Side-chain requirements of a minibinder against a bacterial restriction endonuclease

The surface that the binder covers on its target, a bacterial restriction endonuclease, is built mostly from helices, with aromatic and aliphatic side chains bordered by polar loops and a short stretch of strand. The binder is a 65-residue chain with three helices. All structures and binding effects described here are model predictions, and experiments might show otherwise.

Target sequence: MPIEHHVLKKLNQRDVNVFIEVSSIAEDFAQFLRTPAIENAISDVHKHGATSTQIQAIVCQGAEKLGFATEKKNLFKQYPVPALRPDFYMQVGTTGILLEVERGKTTANNMDLLDLWKCHICEHADFLFLLVPNKRHAQKGNGTRPYAQVKKRLSTFFESQNHVNVEAAFLFGYGEA

Starting binder sequence: DKEEKKRFLKEFLKKMLKELRKSAAEGMSPESFKIMKDAVEDMIDALDSDDDDADDLLDDFFGDD

A model of the two together, with the target as the first chain:
């Protein structure tokens, strides 16, 4: 389970008080993920190649207790197709948090980049919570480490020369380290 | 509906490419542009293959609905 979440952030936050509030929510989410029942439930499905929906179902109650919901619509006004939405959304002041839950193969499918882009284009969210597995075992070879790969890939977008509309991304790892 | 999801994701990715090219012209770093552009093109190629890779990508993006 997550030892500690990782923060990728712009050096100069637009609103430091909002960042502090969002960071507190991230700590609460990380502590929820450390709950033994949650760790065990996630571990059980992850060993069998869990889908994102299976992981999402396990974390749903904790996300909802924190204030996340799945019913927010019109977050992506540029895309009139009604299926475009985050897994969860929470409003924080005049901004918000997108929470996206990914499975082990998803870094190979570039879902981490798509999730960052969804947050980038979302007028209602400056923050991304991204839940990814710590390790994905391959049937052959050493497997992969999606959490570390996501951290490395997304870090380039928070360097001073990049202009993403994401104030910070909080990365949470699940499963065996 | 699989065909509708596929059509939507391709449209979304093509629009993303247009926005990325505009961002590059306005000063996005070449490294960040290349990472995103290569990923978007790979995903479009996967959808065009219309096989298990396409199904896998759709399941990941739409959440196995």
């Amino acid at each position: 389970m997550p030892i500690e979440h990782h923060v990728l952030k712009k050096l100069n936050q637009r609103d430091v008080n909002v960042f502090i509030e969002v960071s507190s929510i991230a700590e609460d989410f990380a502590q929820f993920l450390r709950t033994p029942a949650i760790e065990n439930a996630i571990s059980d499905v992850h060993k069998h190649g869990a889908t994102s929906t299976q992981i999402q179902a396990i974390v749903c109650q904790g996300a909802e207790k924190l204030g996340f919901a799945t019913e927010k619509k019109n977050l992506f006004k540029q895309y009139p197709v009604p299926a475009l939405r985050p897994d969860f959304y929470m409003q924080v002041g005049t901004t918000g948090i997108l929470l996206e839950v990914e499975r082990g193969k998803t870094t190979a499918n570039n879902m981490d980049l798509l999730d960052l882009w969804k947050c980038h284009i979302c007028e209602h969210a400056d923050f991304l919570f991204l839940l990814v597995p710590n390790k994905r075992h391959a049937q052959k070879g050493n497997g992969t480490r999606p959490y570390a790969q996501v951290k490395k890939r997304l870090s380039t977008f928070f360097e001073s020369q990049n202009h993403v509309n994401v104030e910070a991304a909080f990365l949470f790892g699940y499963g065996e380290a | 509906d699989k065909e509708e999801k596929k059509r939507f994701l391709k449209e979304f990715l093509k629009k993303m490419l247009k926005e990325l090219r505009k961002s590059a012209a306005e000063g996005m770093s070449p490294e960040s542009f290349k990472i995103m552009k290569d990923a978007v093109e790979d995903m479009i190629d996967a959808l065009d293959s219309d096989d298990d890779d396409a199904d896998d990508l759709l399941d990941d993006f739409f959440g196995d609905d």

Each round applies substitutions to the incumbent, the best design so far. Substituted residues always belong to the binder, and the partners they touch belong to the target.

The first round combines A39K in helix 2, where alanine rests against the target's N110, with F62L in helix 3, where phenylalanine meets A83. The predicted effect is to weaken binding greatly. No reliable pose emerges, so the cause is uncertain, although lysine may be too large for the space alanine occupies.

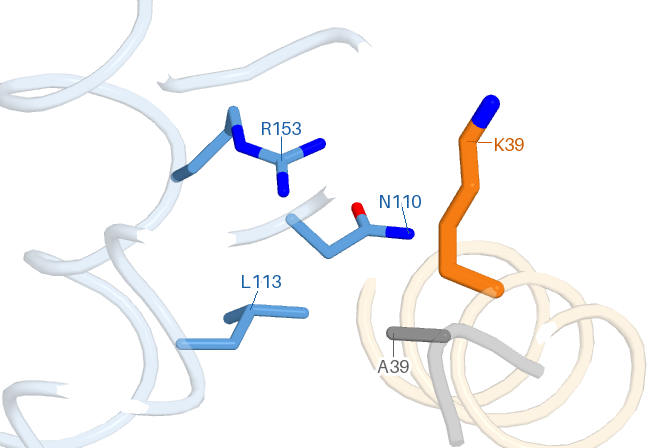
A39K beside target N110, L113 and R153, with the old side chain gray, the new one orange and target residues blue. Here and below, any dashes link polar atoms that lie close in one sampled model; the description keeps to bonds found in a majority of the models.

Round two introduces F8Q, M36V, D56S and F61W. F8 has no stable partner, M36 lies against L113, W117 and F157, D56 forms salt bridges with R103 and K105, and F61 touches L114. Modelled against the target, the variant loses affinity. Q8 reaches P82 and W61 spreads over L84, M111, L114 and K118, but V36 retains only F157, and S56 trades the salt bridges for hydrogen bonds to K105 and N109. Those losses may outweigh the added packing.

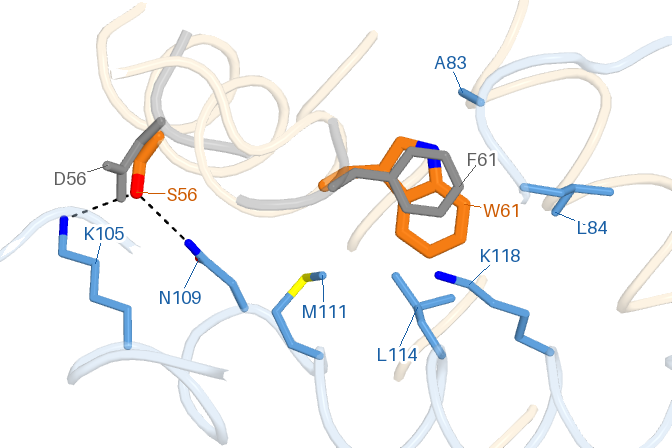
F61W and D56S among target L84, K105, N109, M111, L114 and K118.

In round three, F8L alters the same unengaged position, and M43Q replaces a methionine lying against N110 and L114. The change seems to hurt predicted binding badly. L8 only grazes P80 and V81, while Q43 hydrogen-bonds to the N109 backbone and leaves L114. A polar amide is probably a poor substitute for nonpolar cover over that leucine.

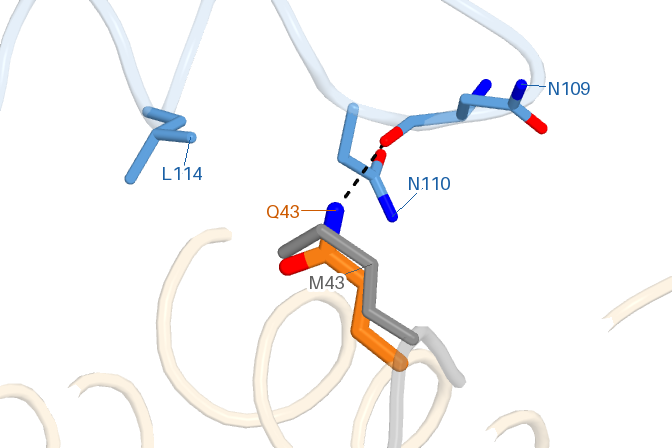
M43Q with target N109, N110 and L114.

Round four revisits F8, M43 and F61 with F8M, M43I and F61Y, and adds D42Q at an aspartate that brushes N110. The binder may well bind less avidly, according to the prediction. M8 meets P82, Q42 hydrogen-bonds to N110, and Y61 contacts A83, M111 and L114. However, I43 does not reach L114 and the binder's D64 leaves the target's T51, either of which could contribute.

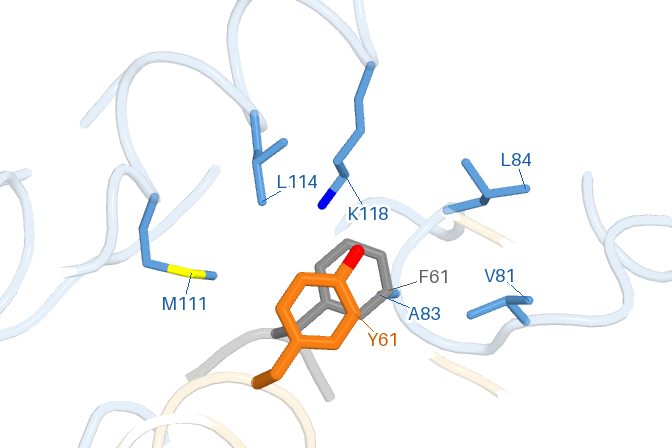
F61Y with target V81, A83, L84, M111, L114 and K118.

Round five pairs M16I, at a helix 1 residue covering L114 and W117, with D60K, at an aspartate that pairs with R103, hydrogen-bonds to N109 and touches M111. What this does in the model is weaken binding. The pose shifts, and K60 finds salt bridges to D87, E100, E102 and D115. Meanwhile I16 keeps only W117, and the binder's E19 and I35 leave W117 and F157, respectively. The new charge pairs apparently fail to repay the disturbed packing.

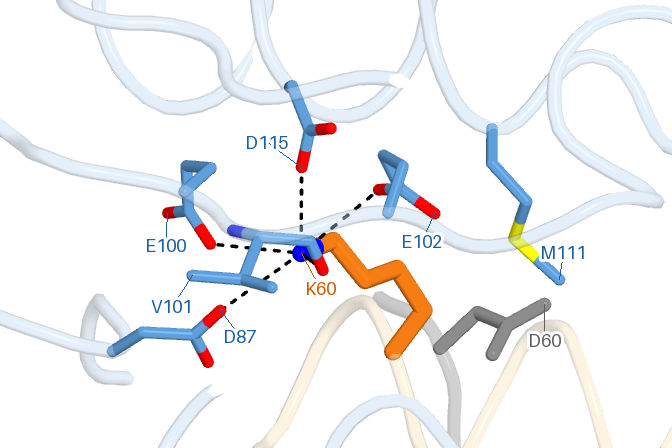
D60K near target D87, E100, E102, M111 and D115, with the old binder laid onto the new pose.

In round six, F12G replaces a ring resting on Y79 and L84, and F61E replaces the ring on L114. The computed result is a large loss in affinity. The binder cannot be placed with confidence, plausibly because glycine offers no side chain and glutamate brings charge to a nonpolar surface.

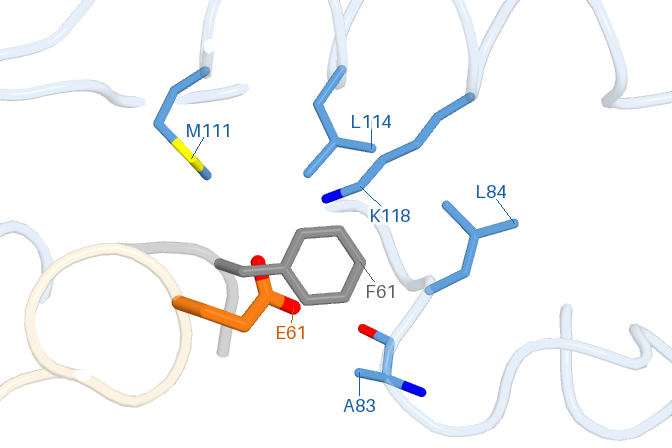
F61E with target A83, L84, M111, L114 and K118.

Round seven, still working from the starting design, combines F8Q with G63K, at a tail glycine that skims the target's T53. The change seems to help predicted binding, and the variant becomes the incumbent. K63 forms salt bridges with D87 and E100, touches S52 and hydrogen-bonds to the V101 backbone, although the binder's D64 releases T51. Since Q8 merely brushes V81 and P82, a lysine reaching the acidic patch is the likelier cause, though it is not tested alone.

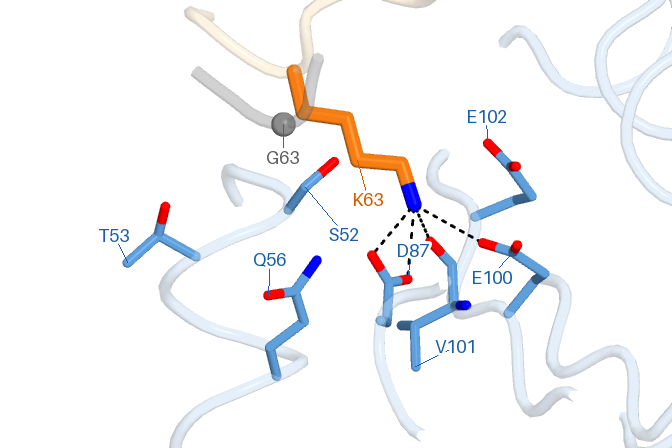
G63K with target S52, T53, D87, E100, V101 and E102.

Round eight makes S23L, at a helix 1 serine in faint contact with H120, and D65Q, at the terminal aspartate, which in the incumbent hydrogen-bonds to T51. With these, the modelled binder may well bind more avidly, and both are carried forward. L23 settles against W117 and Q65 against R85, while K63 leaves S52. Extra nonpolar cover for the target's tryptophan is a reasonable explanation, but the tail may share the credit.

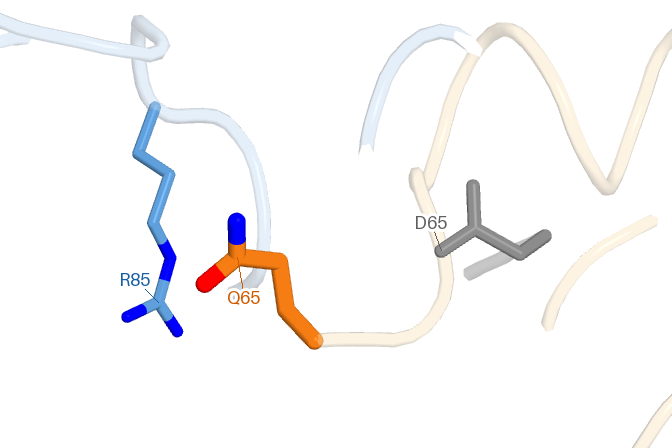
D65Q and target R85, with the old binder laid onto the new pose.

Round nine tests E31K and S32V in helix 2. E31 grazes T156, while S32 hydrogen-bonds to T156 and N162 and touches F157. The predicted effect is to leave binding about as it is, so the incumbent stays. K31 has no lasting partner, and V32 lies against the residues that serine touched, perhaps making up in packing what it loses in hydrogen bonds.

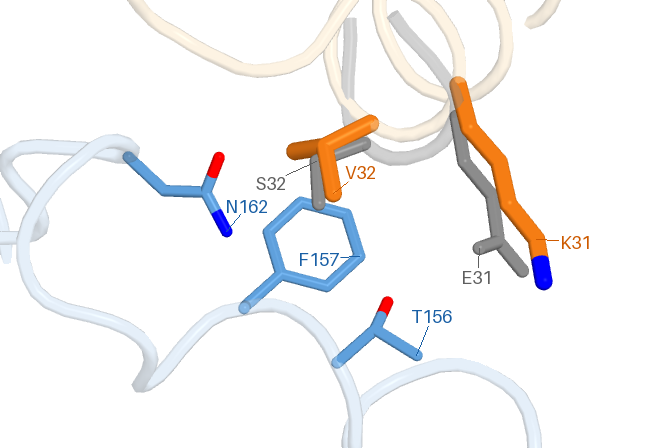
S32V and E31K with target T156, F157 and N162.

Round ten brings Q8M, at the fringe of V81 and P82, and S29T, at a loop residue whose backbone hydrogen-bonds to N162. The variant shows essentially no change in computed affinity and is set aside. M8 meets V81, and T29 keeps the backbone bond while adding a side-chain bond to N162 and contact with Q161. These additions may be too peripheral to matter.

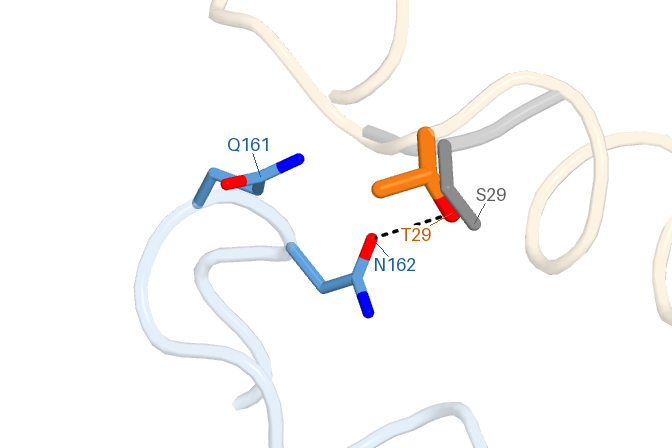
S29T with target Q161 and N162.

In round eleven, F12W enlarges a ring now seated on L84, W117 and I121, and G27N replaces a loop glycine that skims Q161. The change seems to hurt in the prediction. W12 contacts L84, L114, W117 and K118, and N27 pairs its backbone with that of H163, but the binder's L23 moves from W117 to H120. The larger ring may disturb the fit around W117.

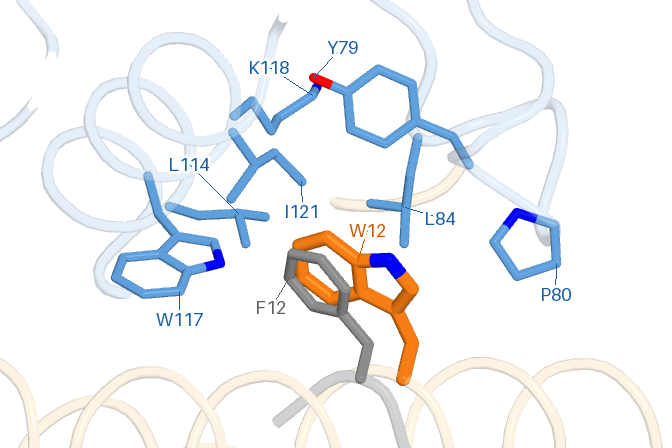
F12W with target Y79, L84, L114, W117, K118 and I121.

Round twelve combines E26L, where the backbone hydrogen-bonds to H163, with M36W, where methionine now touches L113 and F157. The binder is expected to bind much as before, and neither substitution is kept. L26 adds packing against H163, while W36 contacts L113, L116, W117, F157 and V164 and hydrogen-bonds to the L113 backbone. The site appears to accept bulk, but the contacts do not explain the lack of gain.

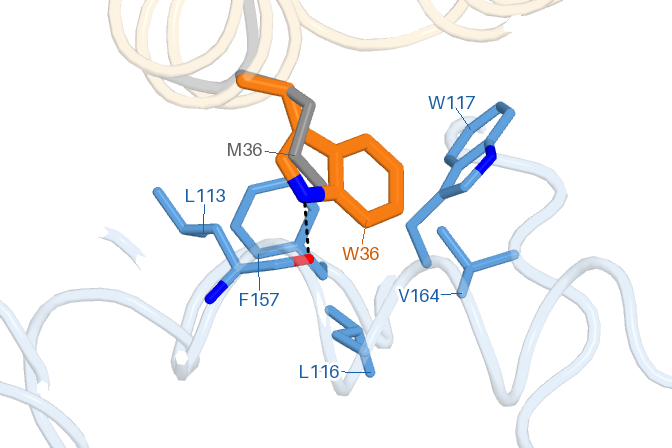
M36W with target L113, L116, W117, F157 and V164.

Round thirteen introduces E19Q, E26M, S32T and A46K. E19 lies on W117, E26 bonds through its backbone to H163, S32 engages T156, F157 and N162, and A46 has no stable partner. What the set does is strengthen predicted binding, and all of it enters the incumbent. Q19 stays on W117, M26 adds packing against H163, and T32 keeps serine's hydrogen bonds while also pressing against N162. K46 hydrogen-bonds to N109 and the A108 backbone, and the binder's D42, D56 and L57 gain contacts with N110, R103 and N109, respectively. The benefit may come from modest additions that preserve existing bonds.

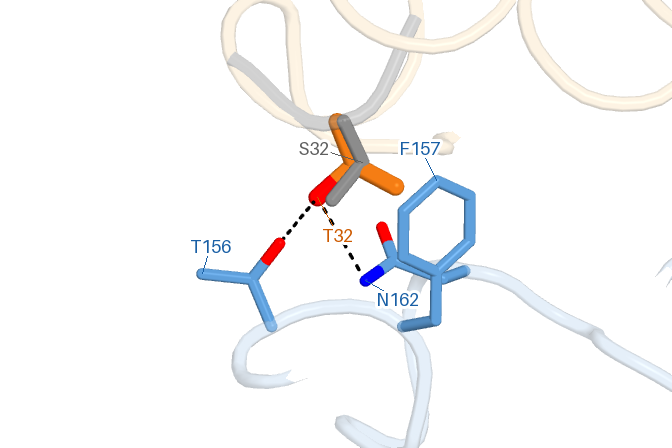
S32T with target T156, F157 and N162.

Round fourteen makes E11I and P30E, at positions with no persistent target contact. Modelled affinity shows no real change, and the incumbent stands. Neither new side chain engages the target, which probably explains the result, although the hydrogen bond from the binder's D42 to N110 disappears.

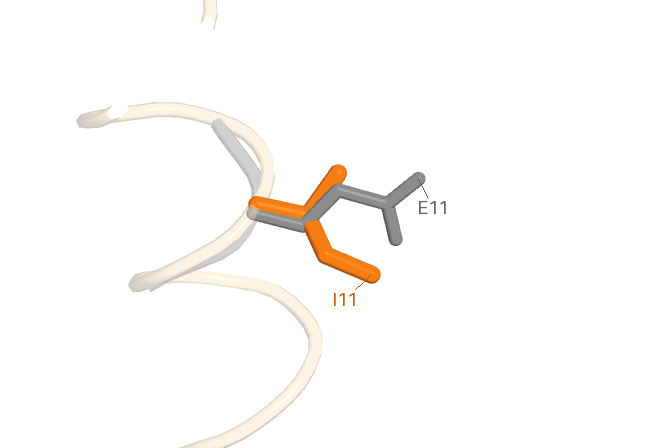
E11I, with no target residue close enough to be drawn.

In round fifteen, M16Q replaces the methionine on L114 and W117, and L20F the leucine on W117. The pair seems to hurt predicted binding severely. Q16 hydrogen-bonds to W117 but leaves L114, and F20 touches both W117 and F157. The binder's F12 and Q19 lose W117, and its M26 loses packing on H163, suggesting that the altered polarity and bulk unsettle helix 1.

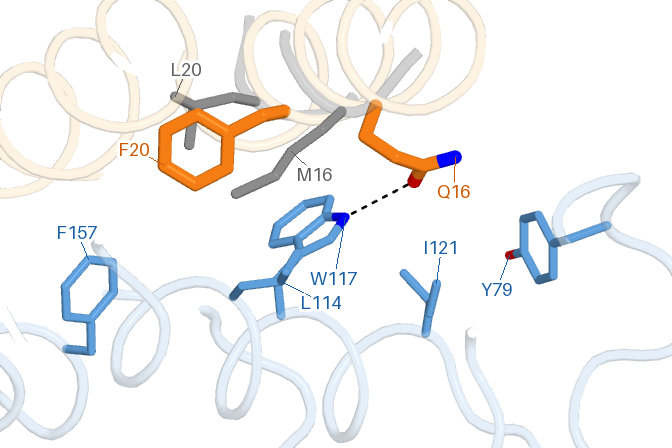
M16Q and L20F with target Y79, L114, W117, I121 and F157.

Round sixteen applies L23K, M28E, I35L and L57T. L23 touches W117 and H163, M28 pairs its backbone with Q161 and rests on N162, I35 covers L113 and F157, and L57 meets N109. The modelled binder may well bind far less avidly. K23 only grazes H120, E28 disengages, L35 keeps just L113, and T57 skims N109 and M111. Backbone bonds from the binder's M26 and S29 to H163 and N162 also vanish, so the new charges may be lifting the connecting loop away.

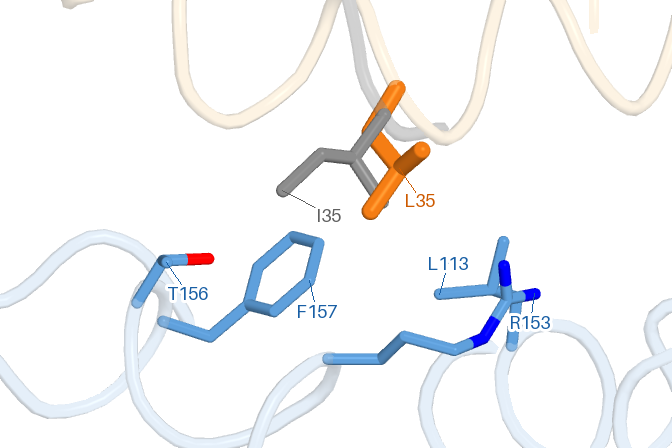
I35L with target L113, R153, T156 and F157.

Round seventeen combines M36K, at the methionine on L113 and F157, with D56R, at the aspartate bonded to R103, K105 and N109. The predicted effect is to weaken binding sharply. K36 retains F157 and hydrogen-bonds to T156 and the R153 backbone, while the binder's T32 loses T156 and F157. R56 scarcely reaches K105 and N109. Charge in a nonpolar site and repulsion from the target's basic residues are both plausible costs.

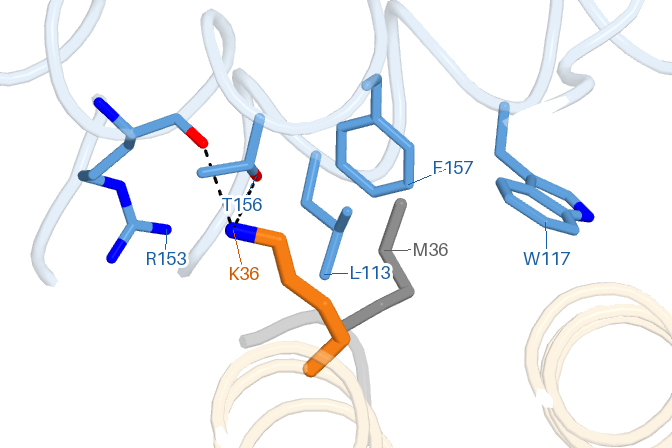
M36K with target L113, W117, R153, T156 and F157.

Round eighteen pairs Q19W, at the glutamine on W117, with F61L, at a ring now spanning A83, L84 and L114. Against the target, the variant shows a large loss in predicted affinity. W19 adds I121, but L61 touches only M111, and the binder's M16 and M43 both leave L114. Uncovering that leucine is a likely reason, whichever substitution drives it.

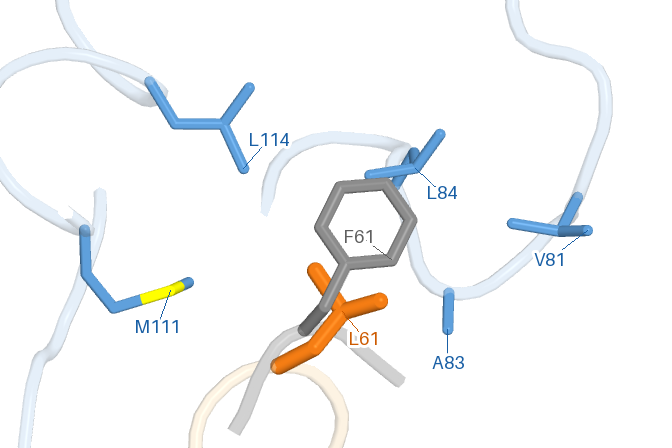
F61L with target V81, A83, L84, M111 and L114.

The best design overall is the incumbent from round thirteen, carrying F8Q, E19Q, S23L, E26M, S32T, A46K, G63K and D65Q. It is predicted to bind far better than the starting design, and its interface is modelled with confidence.

Final binder sequence: DKEEKKRQLKEFLKKMLKQLRKLAAMGMSPETFKIMKDAVEDMIDKLDSDDDDADDLLDDFFKDQ

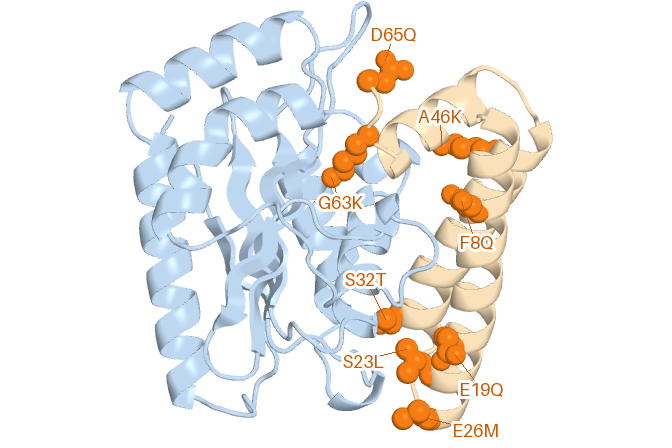
The final complex, with the target pale blue, the binder pale orange and side chains that differ from the start as orange spheres.

The predictions favor a binder that closely covers the target's L84, L113, L114, W117 and F157. Because substitutions always come in groups, preferences at single positions remain inferences. They point to phenylalanine at binder positions 12 and 61, methionine at 16 and 43, leucine at 20 and 23, isoleucine at 35, and a large nonpolar residue, methionine or tryptophan, at 36. Around this core, the favored design holds the target's Q161 to H163 through the backbone of binder residues 26, 28 and 29, with a compact threonine at 32 and a lysine at 46 reaching A108 and N109. Aspartates at 56 and 60 face the target's basic R103 and K105 region, and lysine at 63 meets its acidic D87, E100 and E102.

The predictions disfavor variants that put polar or charged residues in the nonpolar core, place lysine at 39, reverse the charge at 56 or 60, or replace either core phenylalanine. Extra contacts alone are a poor guide, and the favored variants add them while leaving the existing hydrophobic cover largely intact.